Mutational analysis of a minibinder against 8-oxo-dGTP diphosphatase

The binder covers a surface of 8-oxo-dGTP diphosphatase made up of a glutamate-rich helix, parts of several strands, and loops that mix charged, polar and hydrophobic side chains.

Target sequence: MKKISVVAAVIQYQNEVLCVQRNVSKFDYISYKYEFPGGKIEKQETPEQAIIREIQEELCMDIMIDSHLITVDHDYPDFSIELKTFLCKTKTKSLKLIEHIDSQWLKIQDLSKLDWADADKPIIKELLKNDI

Starting design, a helical minibinder of 93 residues: DDDFVIEFLYMSLDSQKKVVKYLRKLKNGEELEEDEALFIKRFERKLSQFKEEDFEKIEEEIKKDKDEEWRKIAMEALKESKEYWKKIKKRNQ

Modelled complex:
């Protein structure tokens, strides 16, 4: 099964993190699900370059990378991903939704209220464990 | 190579419809609104990395899908994308 290398950003503003909702997909396990924003690592990019680029393109947002948080390996029915997740910060909440249909800024203890894509659930567990 | 095929196939239905709509606006000489231009800028950057064989692979994968409505939307998006891709290649030569 093809494994796709992707990055995601846990973008912090004060004590909240950014959650985004995917649009409709032919794959029901990600359709309309919430996720941490990110995307595929492209050729000749480092993971850090990829996440900065993806966030600018998807949300028109400038972020600063603090550290690597967790790497999740997840098998969906049709593809597998290696999801390198970074803790990031932003100076403002200003954004534009280019691909996603919703965005929410939530405190970590409130993240479980959303309907998350399965690959993102280990990230939430990691955030709760570290009280970030 | 195969990464771009996968990325195109995993676009949301709404994004595939936007590709068609916005590329046709450009072809007709219409101006894009700010949000439309940002969408196309991101799409064009990814598309510029395609090779001709990528379009053939995407077409093959679309034809295998049982969902007739999805096949129509995705094939239309692919057709508009390939036409636009040829213009990008000429512009960058």
């Amino acid at each position: 099964m093809k494994k796709i290398s992707v990055v995601a950003a846990v973008i912090q503003y004060q004590n909240e993190v950014l959650c985004v909702q995917r649009n409709v997909s032919k794959f029901d396990y990600i359709s309309y699900k919430y996720e941490f924003p990110g995307g595929k690592i492209e050729k000749q990019e480092t993971p850090e370059q990829a996440i900065i680029r993806e966030i600018q393109e998807e949300l028109c947002m400038d972020i600063m990378i603090d550290s690597h948080l967790i790497t999740v390996d997840h098998d969906y029915p049709d593809f597998s991903i290696e999801l390198k997740t970074f803790l990031c910060k932003t100076k403002t909440k200003s954004l534009k939704l280019i691909e996603h249909i919703d965005s929410q800024w939530l405190k970590i203890q409130d993240l479980s209220k959303l309907d998350w894509a399965d690959a993102d659930k280990p990230i939430i567990k990691e955030l709760l464990k570290n009280d970030i | 190579d195969d990464d771009f095929v996968i990325e195109f196939l995993y676009m949301s239905l709404d994004s595939q419809k936007k590709v068609v709509k916005y590329l046709r606006k450009l072809k007709n000489g219409e101006e894009l609104e700010e949000d439309e231009a940002l969408f196309i800028k991101r799409f064009e950057r990814k598309l510029s990395q395609f090779k001709e064989e990528d379009f053939e692979k995407i077409e093959e994968e679309i034809k295998k899908d049982k969902d007739e409505e999805w096949r129509k939307i995705a094939m239309e998006a692919l057709k508009e994308s390939k036409e636009y891709w040829k213009k990008i290649k000429k512009r960058n030569q």

At the start, the binder's first helix lies against target K2, I4, F27 and F79, and the following loop and second helix meet target N23 and V24. Its third helix runs from target K96, I98 and E99 across the acidic patch of target E54, E57 and E58 to target E42.

All structures and binding effects described here are computed and would need to be confirmed by experiment. Each variant is made from, and compared with, the working design, meaning the best design up to that point. Residues belong to the binder unless marked as the target's.

1. R45M is predicted to weaken binding sharply. R45, on the third helix, forms salt bridges with target E42 and E57, despite lying near the positive target R53. Methionine keeps a long, flexible side chain but has no charge, and the variant cannot be placed reliably on the target. Attraction to the glutamates thus appears to outweigh repulsion from the neighbouring arginine.

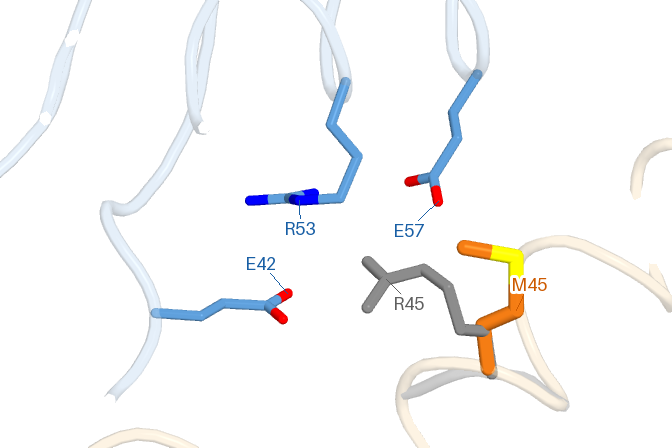
R45M is overlaid on the earlier design's pose, with the old side chain in gray, the new one in orange and target E42, R53 and E57 in blue. Only one of the repeated predictions is pictured each time, with dashes for its possible hydrogen bonds; only those that persist from model to model count as bonds in the text.

2. With Y10M+S12D+S15N+S81A, predicted affinity increases greatly. M10 keeps the tyrosine's contacts with target F27 and F79, and its backbone gains a hydrogen bond to target R22. Where S12 simply rests against target N23, D12 hydrogen-bonds to that residue's backbone, touches target V24 and forms a salt bridge with target R22. N15 turns a glancing contact with target E99 into a hydrogen bond to its backbone, while position 81 remains off the interface. The new polar bonds plausibly anchor the binder's first loop, although no mutation is tested separately. This variant becomes the working design.

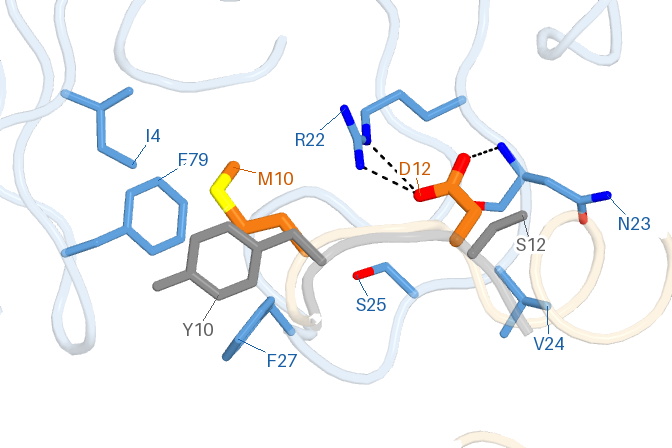
Y10M and S12D are shown with nearby target residues, including R22, N23, V24, F27 and F79.

3. I6Q+E7D+F39M+R45L is predicted to impair binding severely. In the working design, I6 touches target I4, E7 lies against target K40, and F39 covers target I98 and E99. The variant has no dependable pose in which to follow these contacts. Removing the charge at position 45 could be enough, as variant 1 suggests, but the other mutations may contribute.

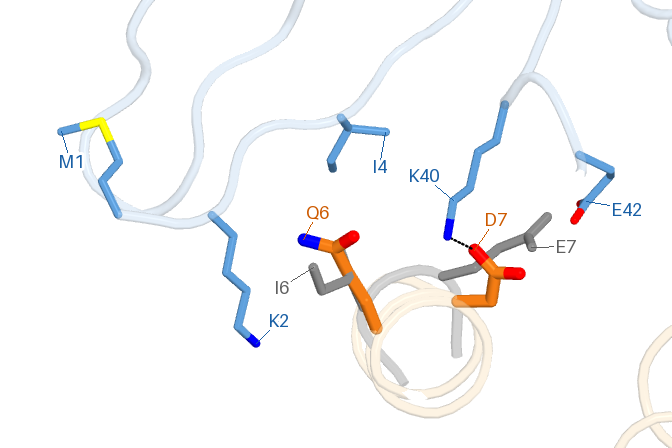
I6Q and E7D appear beside target M1, K2, I4, K40 and E42.

4. For L13S, the predicted effect is negative. This second-helix position keeps its main-chain hydrogen bond with the backbone of target V24, but serine loses the leucine's packing against target V24, S25 and K26. The larger, nonpolar side chain probably supplies buried surface that the backbone bond cannot replace.

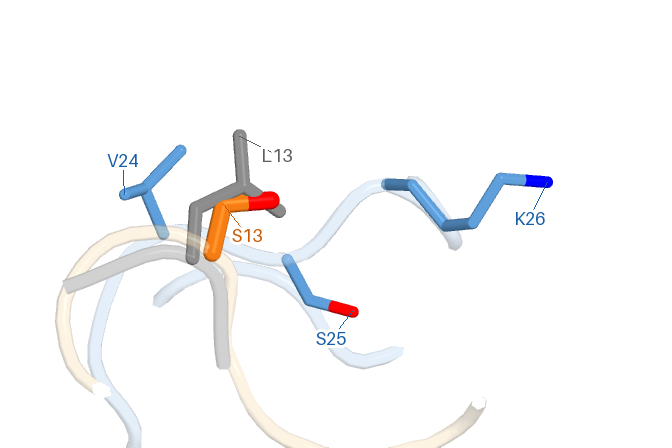
L13S is shown against target V24, S25 and K26.

5. L13Y+E34V+R42Y+W70F is predicted to diminish binding greatly. Valine cannot reproduce the salt bridge from E34 to target K96, nor tyrosine those from R42 to target E54, E57, E58 and E99. L13 and W70, both in contact with target K26, also change shape. No reliable complex emerges, so the loss of charge pairing is a likely but unproven cause.

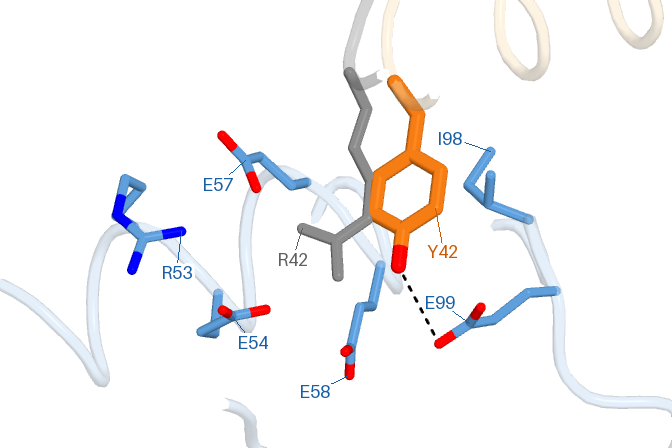
R42Y is drawn among target R53, E54, E57, E58, I98 and E99.

6. W70Y leaves predicted affinity essentially unchanged. From the fifth helix, either ring rests against target K26, suggesting that the smaller aromatic serves this lysine about equally well. The working design keeps W70.

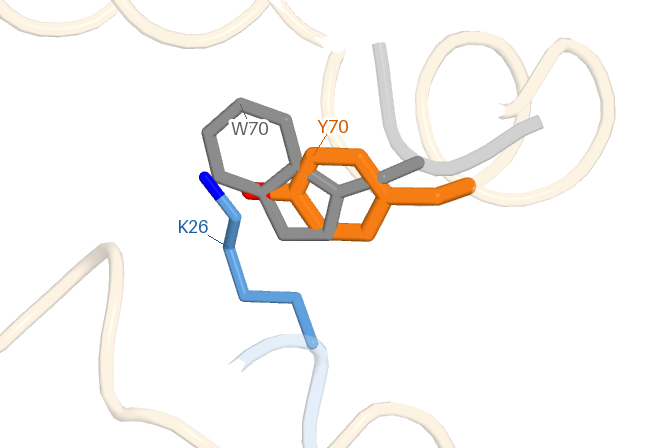
W70Y is shown next to target K26.

7. With D12I+E34L+R42K, predicted affinity decreases steeply. The two hydrophobic substitutions remove the carboxylates that pair with target R22 and K96. Lysine retains the charge at position 42, but lacks the broad guanidinium group that lets arginine span neighbouring glutamates. The binder's placement becomes uncertain, and these possible costs cannot be separated.

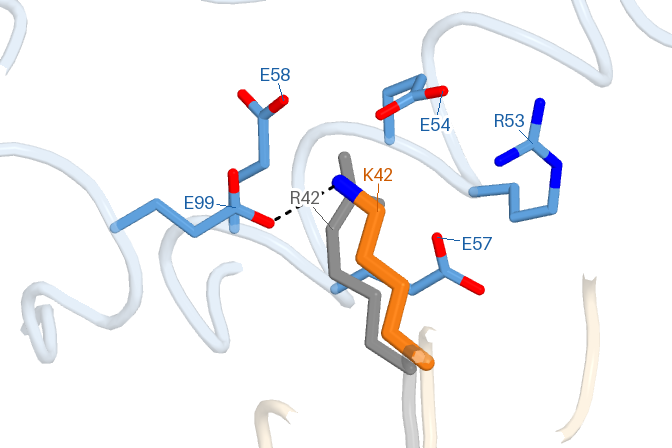
R42K appears with target R53, E54, E57, E58 and E99.

8. The predicted effect of E7K+K18E+F39Y+R42E is strongly negative. The charge reversals affect E7, beside target K40, K18, which only grazes target I98, and R42, within the acidic patch. F39Y adds a hydroxyl to the ring lying on target I98 and E99. Like-charge repulsion at positions 7 and 42 is a reasonable explanation, though there is no trustworthy pose to confirm it.

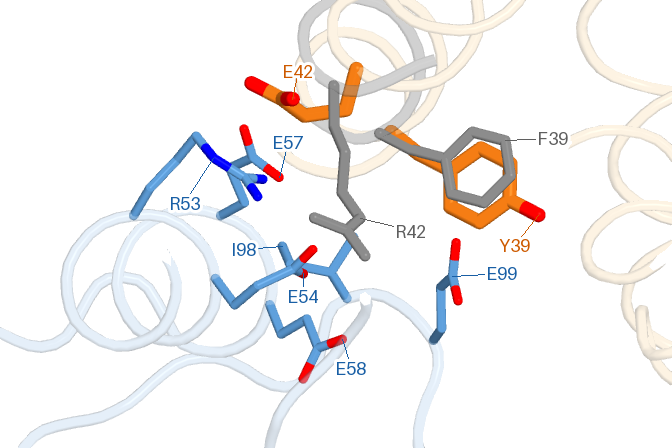
R42E and F39Y are shown with target R53, E54, E57, E58, I98 and E99.

9. F4N is predicted to improve binding. On the first helix, phenylalanine hardly meets target K40, whereas asparagine hydrogen-bonds to it. An amide probably suits the lysine's charged tip better than a nonpolar ring does. Elsewhere, K46 gains a salt bridge with target E99 and Q49 loses its hydrogen bond to target E42, so part of the effect may be indirect. F4N is carried forward.

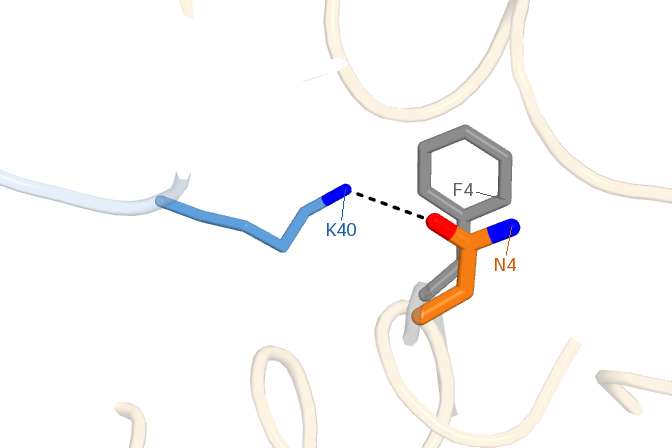
F4N is drawn beside target K40.

10. L13D+R42E+E61V is predicted to weaken binding. D13 keeps the backbone bond and packing with target V24, but loses the leucine's contacts with target S25 and K26. At position 42, salt bridges give way to like charges facing target E54, E57, E58 and E99. Position 61 makes no consistent contact before or after, which points to the other two mutations as the likelier causes.

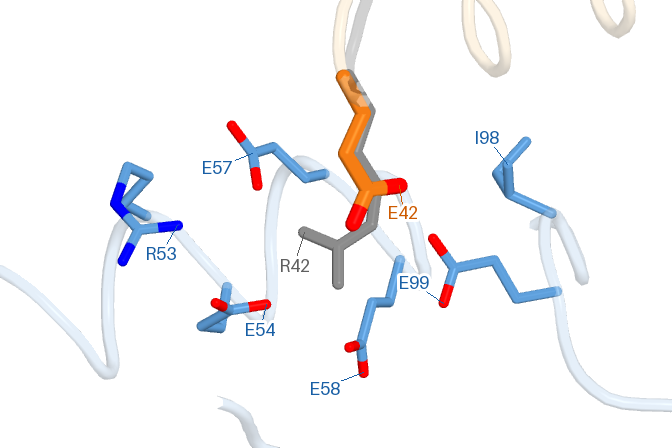
The R42E mutation of this variant is shown with target R53, E54, E57, E58, I98 and E99.

11. With D1S+L9P+D65P, predicted affinity decreases substantially. The salt bridge from D65 to target K26 disappears, as do the marginal contacts of D1 with target K43 and L9 with target F27. The binder shifts, bringing V5 onto target F79 and separating N4 and E7 from target K40. Proline lacks the backbone hydrogen-bond donor that a helix uses, so P9 may promote this movement by distorting the first helix.

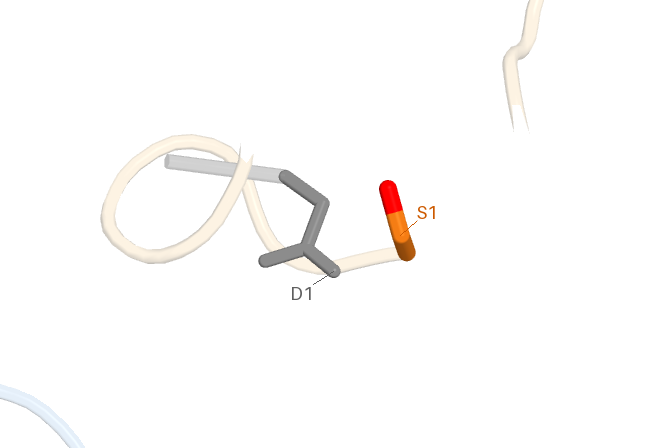
D1S is shown with the earlier binder overlaid on the new pose and no target residue near enough to draw.

12. R42E alone is predicted to impair binding. Glutamate still touches target E57, but places a negative charge among target E54, E57, E58 and E99, all former salt-bridge partners of the arginine. This isolates the cost of the substitution and supports an electrostatic explanation. It could account for variant 10, while the larger loss in variant 8 may reflect its other mutations or its earlier background.

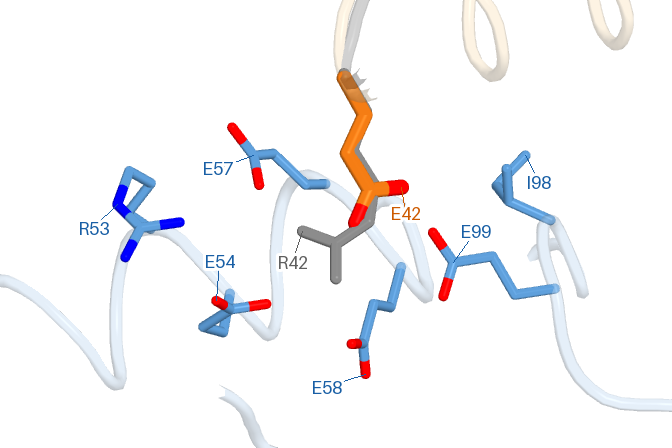
The single mutation R42E appears amid target R53, E54, E57, E58, I98 and E99.

13. N4D+I6W+N15S+W70Y is predicted to diminish binding. D4 converts the hydrogen bond with target K40 into a salt bridge, but also approaches the negative target E42. S15 still hydrogen-bonds to target E99, without the asparagine's packing or its bond to the backbone. W6 and Y70 maintain contact with target K2 and K26, respectively. R42 no longer packs against target E99 and K46 loses its salt bridge there, so a looser fit around that residue may outweigh gains elsewhere.

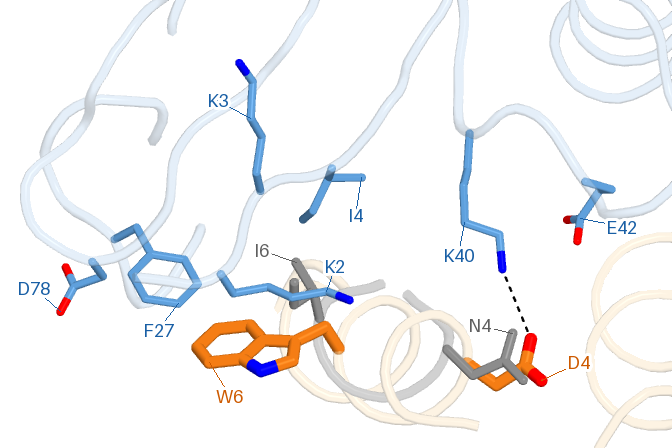
I6W and N4D are shown with surrounding target residues, including K2, I4, K40 and E42.

14. K17E+K57A+D67N is predicted to boost binding. These positions, in the second helix, the fourth helix and a loop, make no stable target contact in either form. Elsewhere, L9 settles against target F27, D12 packs against target V24, and R45 adds a salt bridge with target E54. The contacts do not reveal how the mutations bring this about. All three enter the working design.

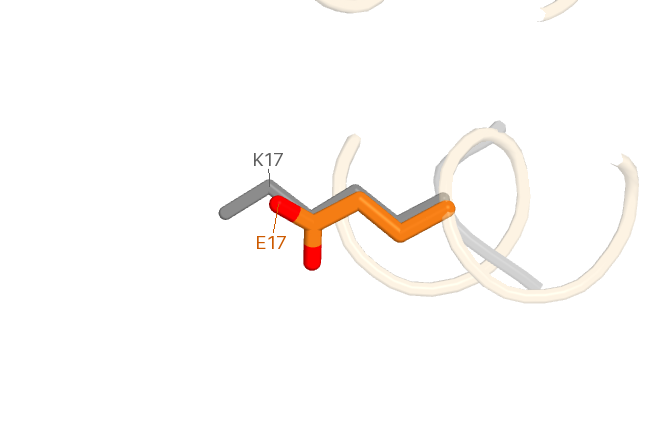
K17E is shown with no target residue close enough to include.

15. For D12T, the predicted effect is large and negative. Threonine still touches target N23 and V24, but loses the salt bridge with target R22 and the hydrogen bond to the backbone of target N23. Nearby, D14 also loses its hydrogen bond to target N23. The carboxylate appears to organize this loop contact in a way that a neutral side chain of similar size cannot.

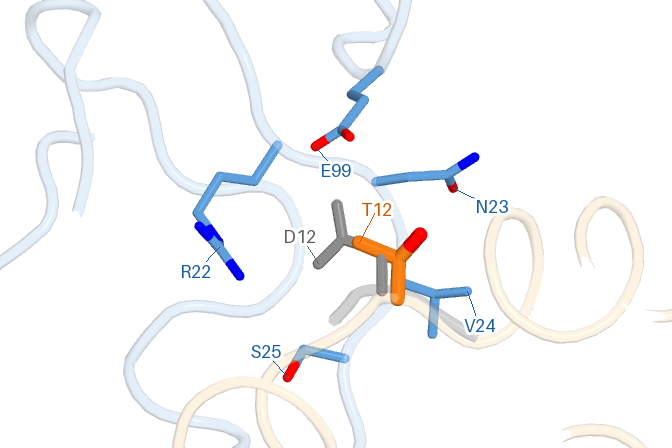
D12T is drawn with target R22, N23, V24, S25 and E99.

16. E7D+E34Q+D65N is predicted to weaken binding greatly. The shorter D7 no longer reaches target K40, Q34 replaces a salt bridge to target K96 with a hydrogen bond, and N65 only brushes target K26, the former partner of D65. R45 also loses its bridge to target E54, and new contacts such as M10 with target I30 do not compensate. Although each mutation is conservative, together they seem to loosen the hold on the target's lysines.

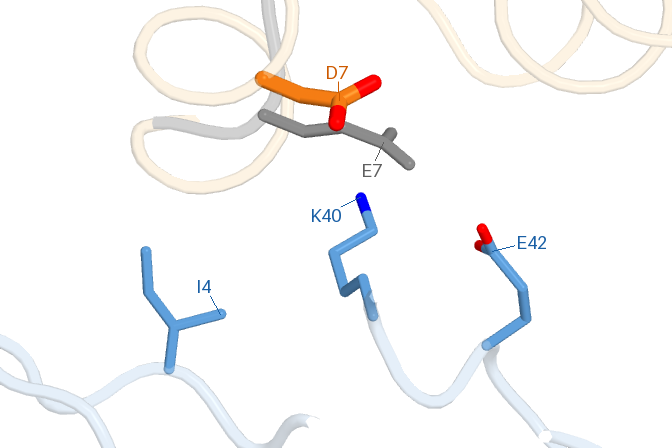
E7D appears alongside target I4, K40 and E42.

17. With D1S+D12N+E34W+K46M, predicted affinity decreases sharply. N12 offers target R22 a hydrogen bond in place of a salt bridge, W34 merely lies against target K96, and M46 loses the lysine's pairing with target E99. S1 gives up a faint contact with target K43, while N15 and L38 disengage from target E99 and I98. The loss of charge at position 12 echoes variant 15, but its share of the effect is unresolved.

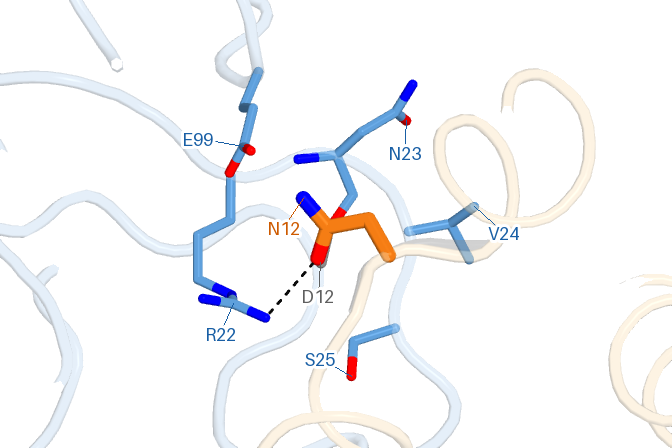
D12N is shown with target R22, N23, V24, S25 and E99.

18. N4E+V5E+R45A+Q49N is predicted to impair binding heavily. E4 forms a salt bridge with target K40, and E5 and N49 gain hydrogen bonds to the backbone of target K2 and to target E42, respectively. Alanine, however, forfeits the arginine's bridges to target E42, E54 and E57, and the binder moves on the surface. In line with variants 1 and 3, the loss of R45 probably outweighs the new polar contacts.

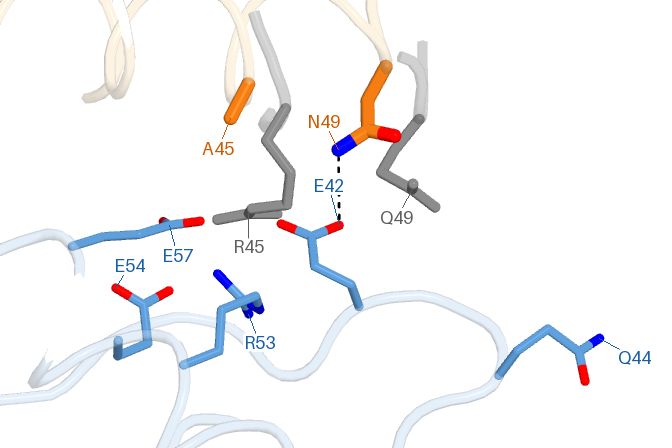
R45A and Q49N are drawn with target E42, Q44, R53, E54 and E57.

19. D14E+Q49E+W70F has a roughly neutral predicted effect. E14 preserves the hydrogen bond to target N23 with less packing, E49 stays against target E42 despite their like charges, and F70 retains contact with target K26 but not target S25. These positions appear tolerant, although opposing effects could cancel. The mutations are not retained.

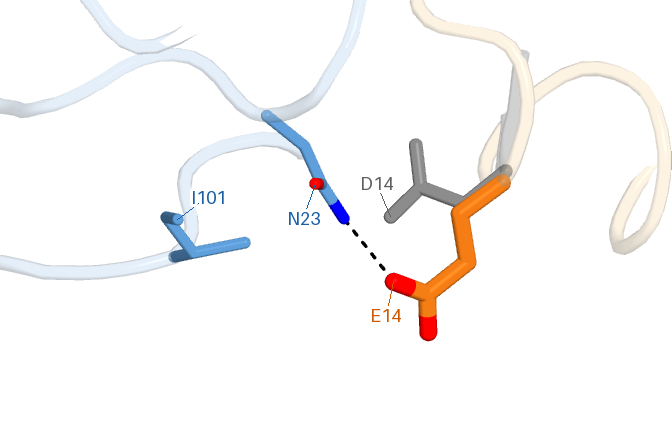
D14E is shown near target N23 and I101.

The best design overall is variant 14, which carries F4N+Y10M+S12D+S15N+K17E+K57A+D67N+S81A. Its interface is modelled with confidence, and its predicted binding is much stronger than that of the starting design.

Final sequence: DDDNVIEFLMMDLDNQEKVVKYLRKLKNGEELEEDEALFIKRFERKLSQFKEEDFEAIEEEIKKDKNEEWRKIAMEALKEAKEYWKKIKKRNQ

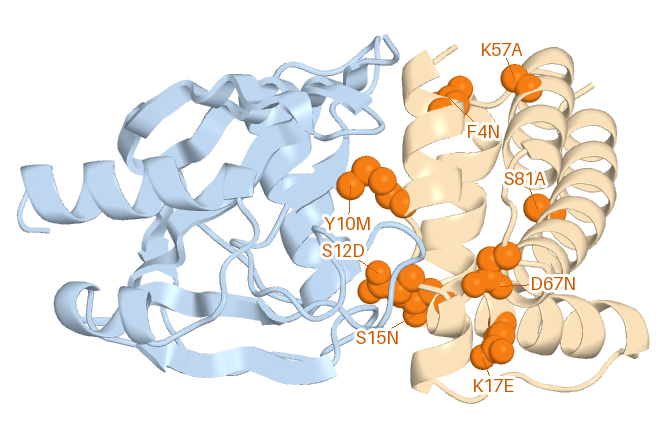
The final complex shows the target in pale blue and the binder in pale orange, with side chains that differ from the start as orange spheres.

Against this target, the predictions chiefly favor well-placed complementary charges: arginines at binder positions 42 and 45, facing the acidic surface around target E54 and E57, and aspartate at position 12, engaging target R22 and the backbone of target N23. Single mutations support each of these, along with leucine over serine at position 13 and asparagine over phenylalanine at position 4.

Evidence for the remaining contacts comes from combined mutations. It favors acidic residues at positions 34 and 65 for target K96 and K26, and N15 and K46 for target E99. In the final model, I6, L9 and M10 provide nonpolar cover for target I4, F27 and F79, as L38 and F39 do for target I98. Position 70 appears to accept other aromatic rings.

The predictions disfavor neutralizing positions 12 or 45, reversing the charge at position 42 and, less certainly, placing proline in the first helix. They favor adding polar contacts while keeping the existing salt bridges intact.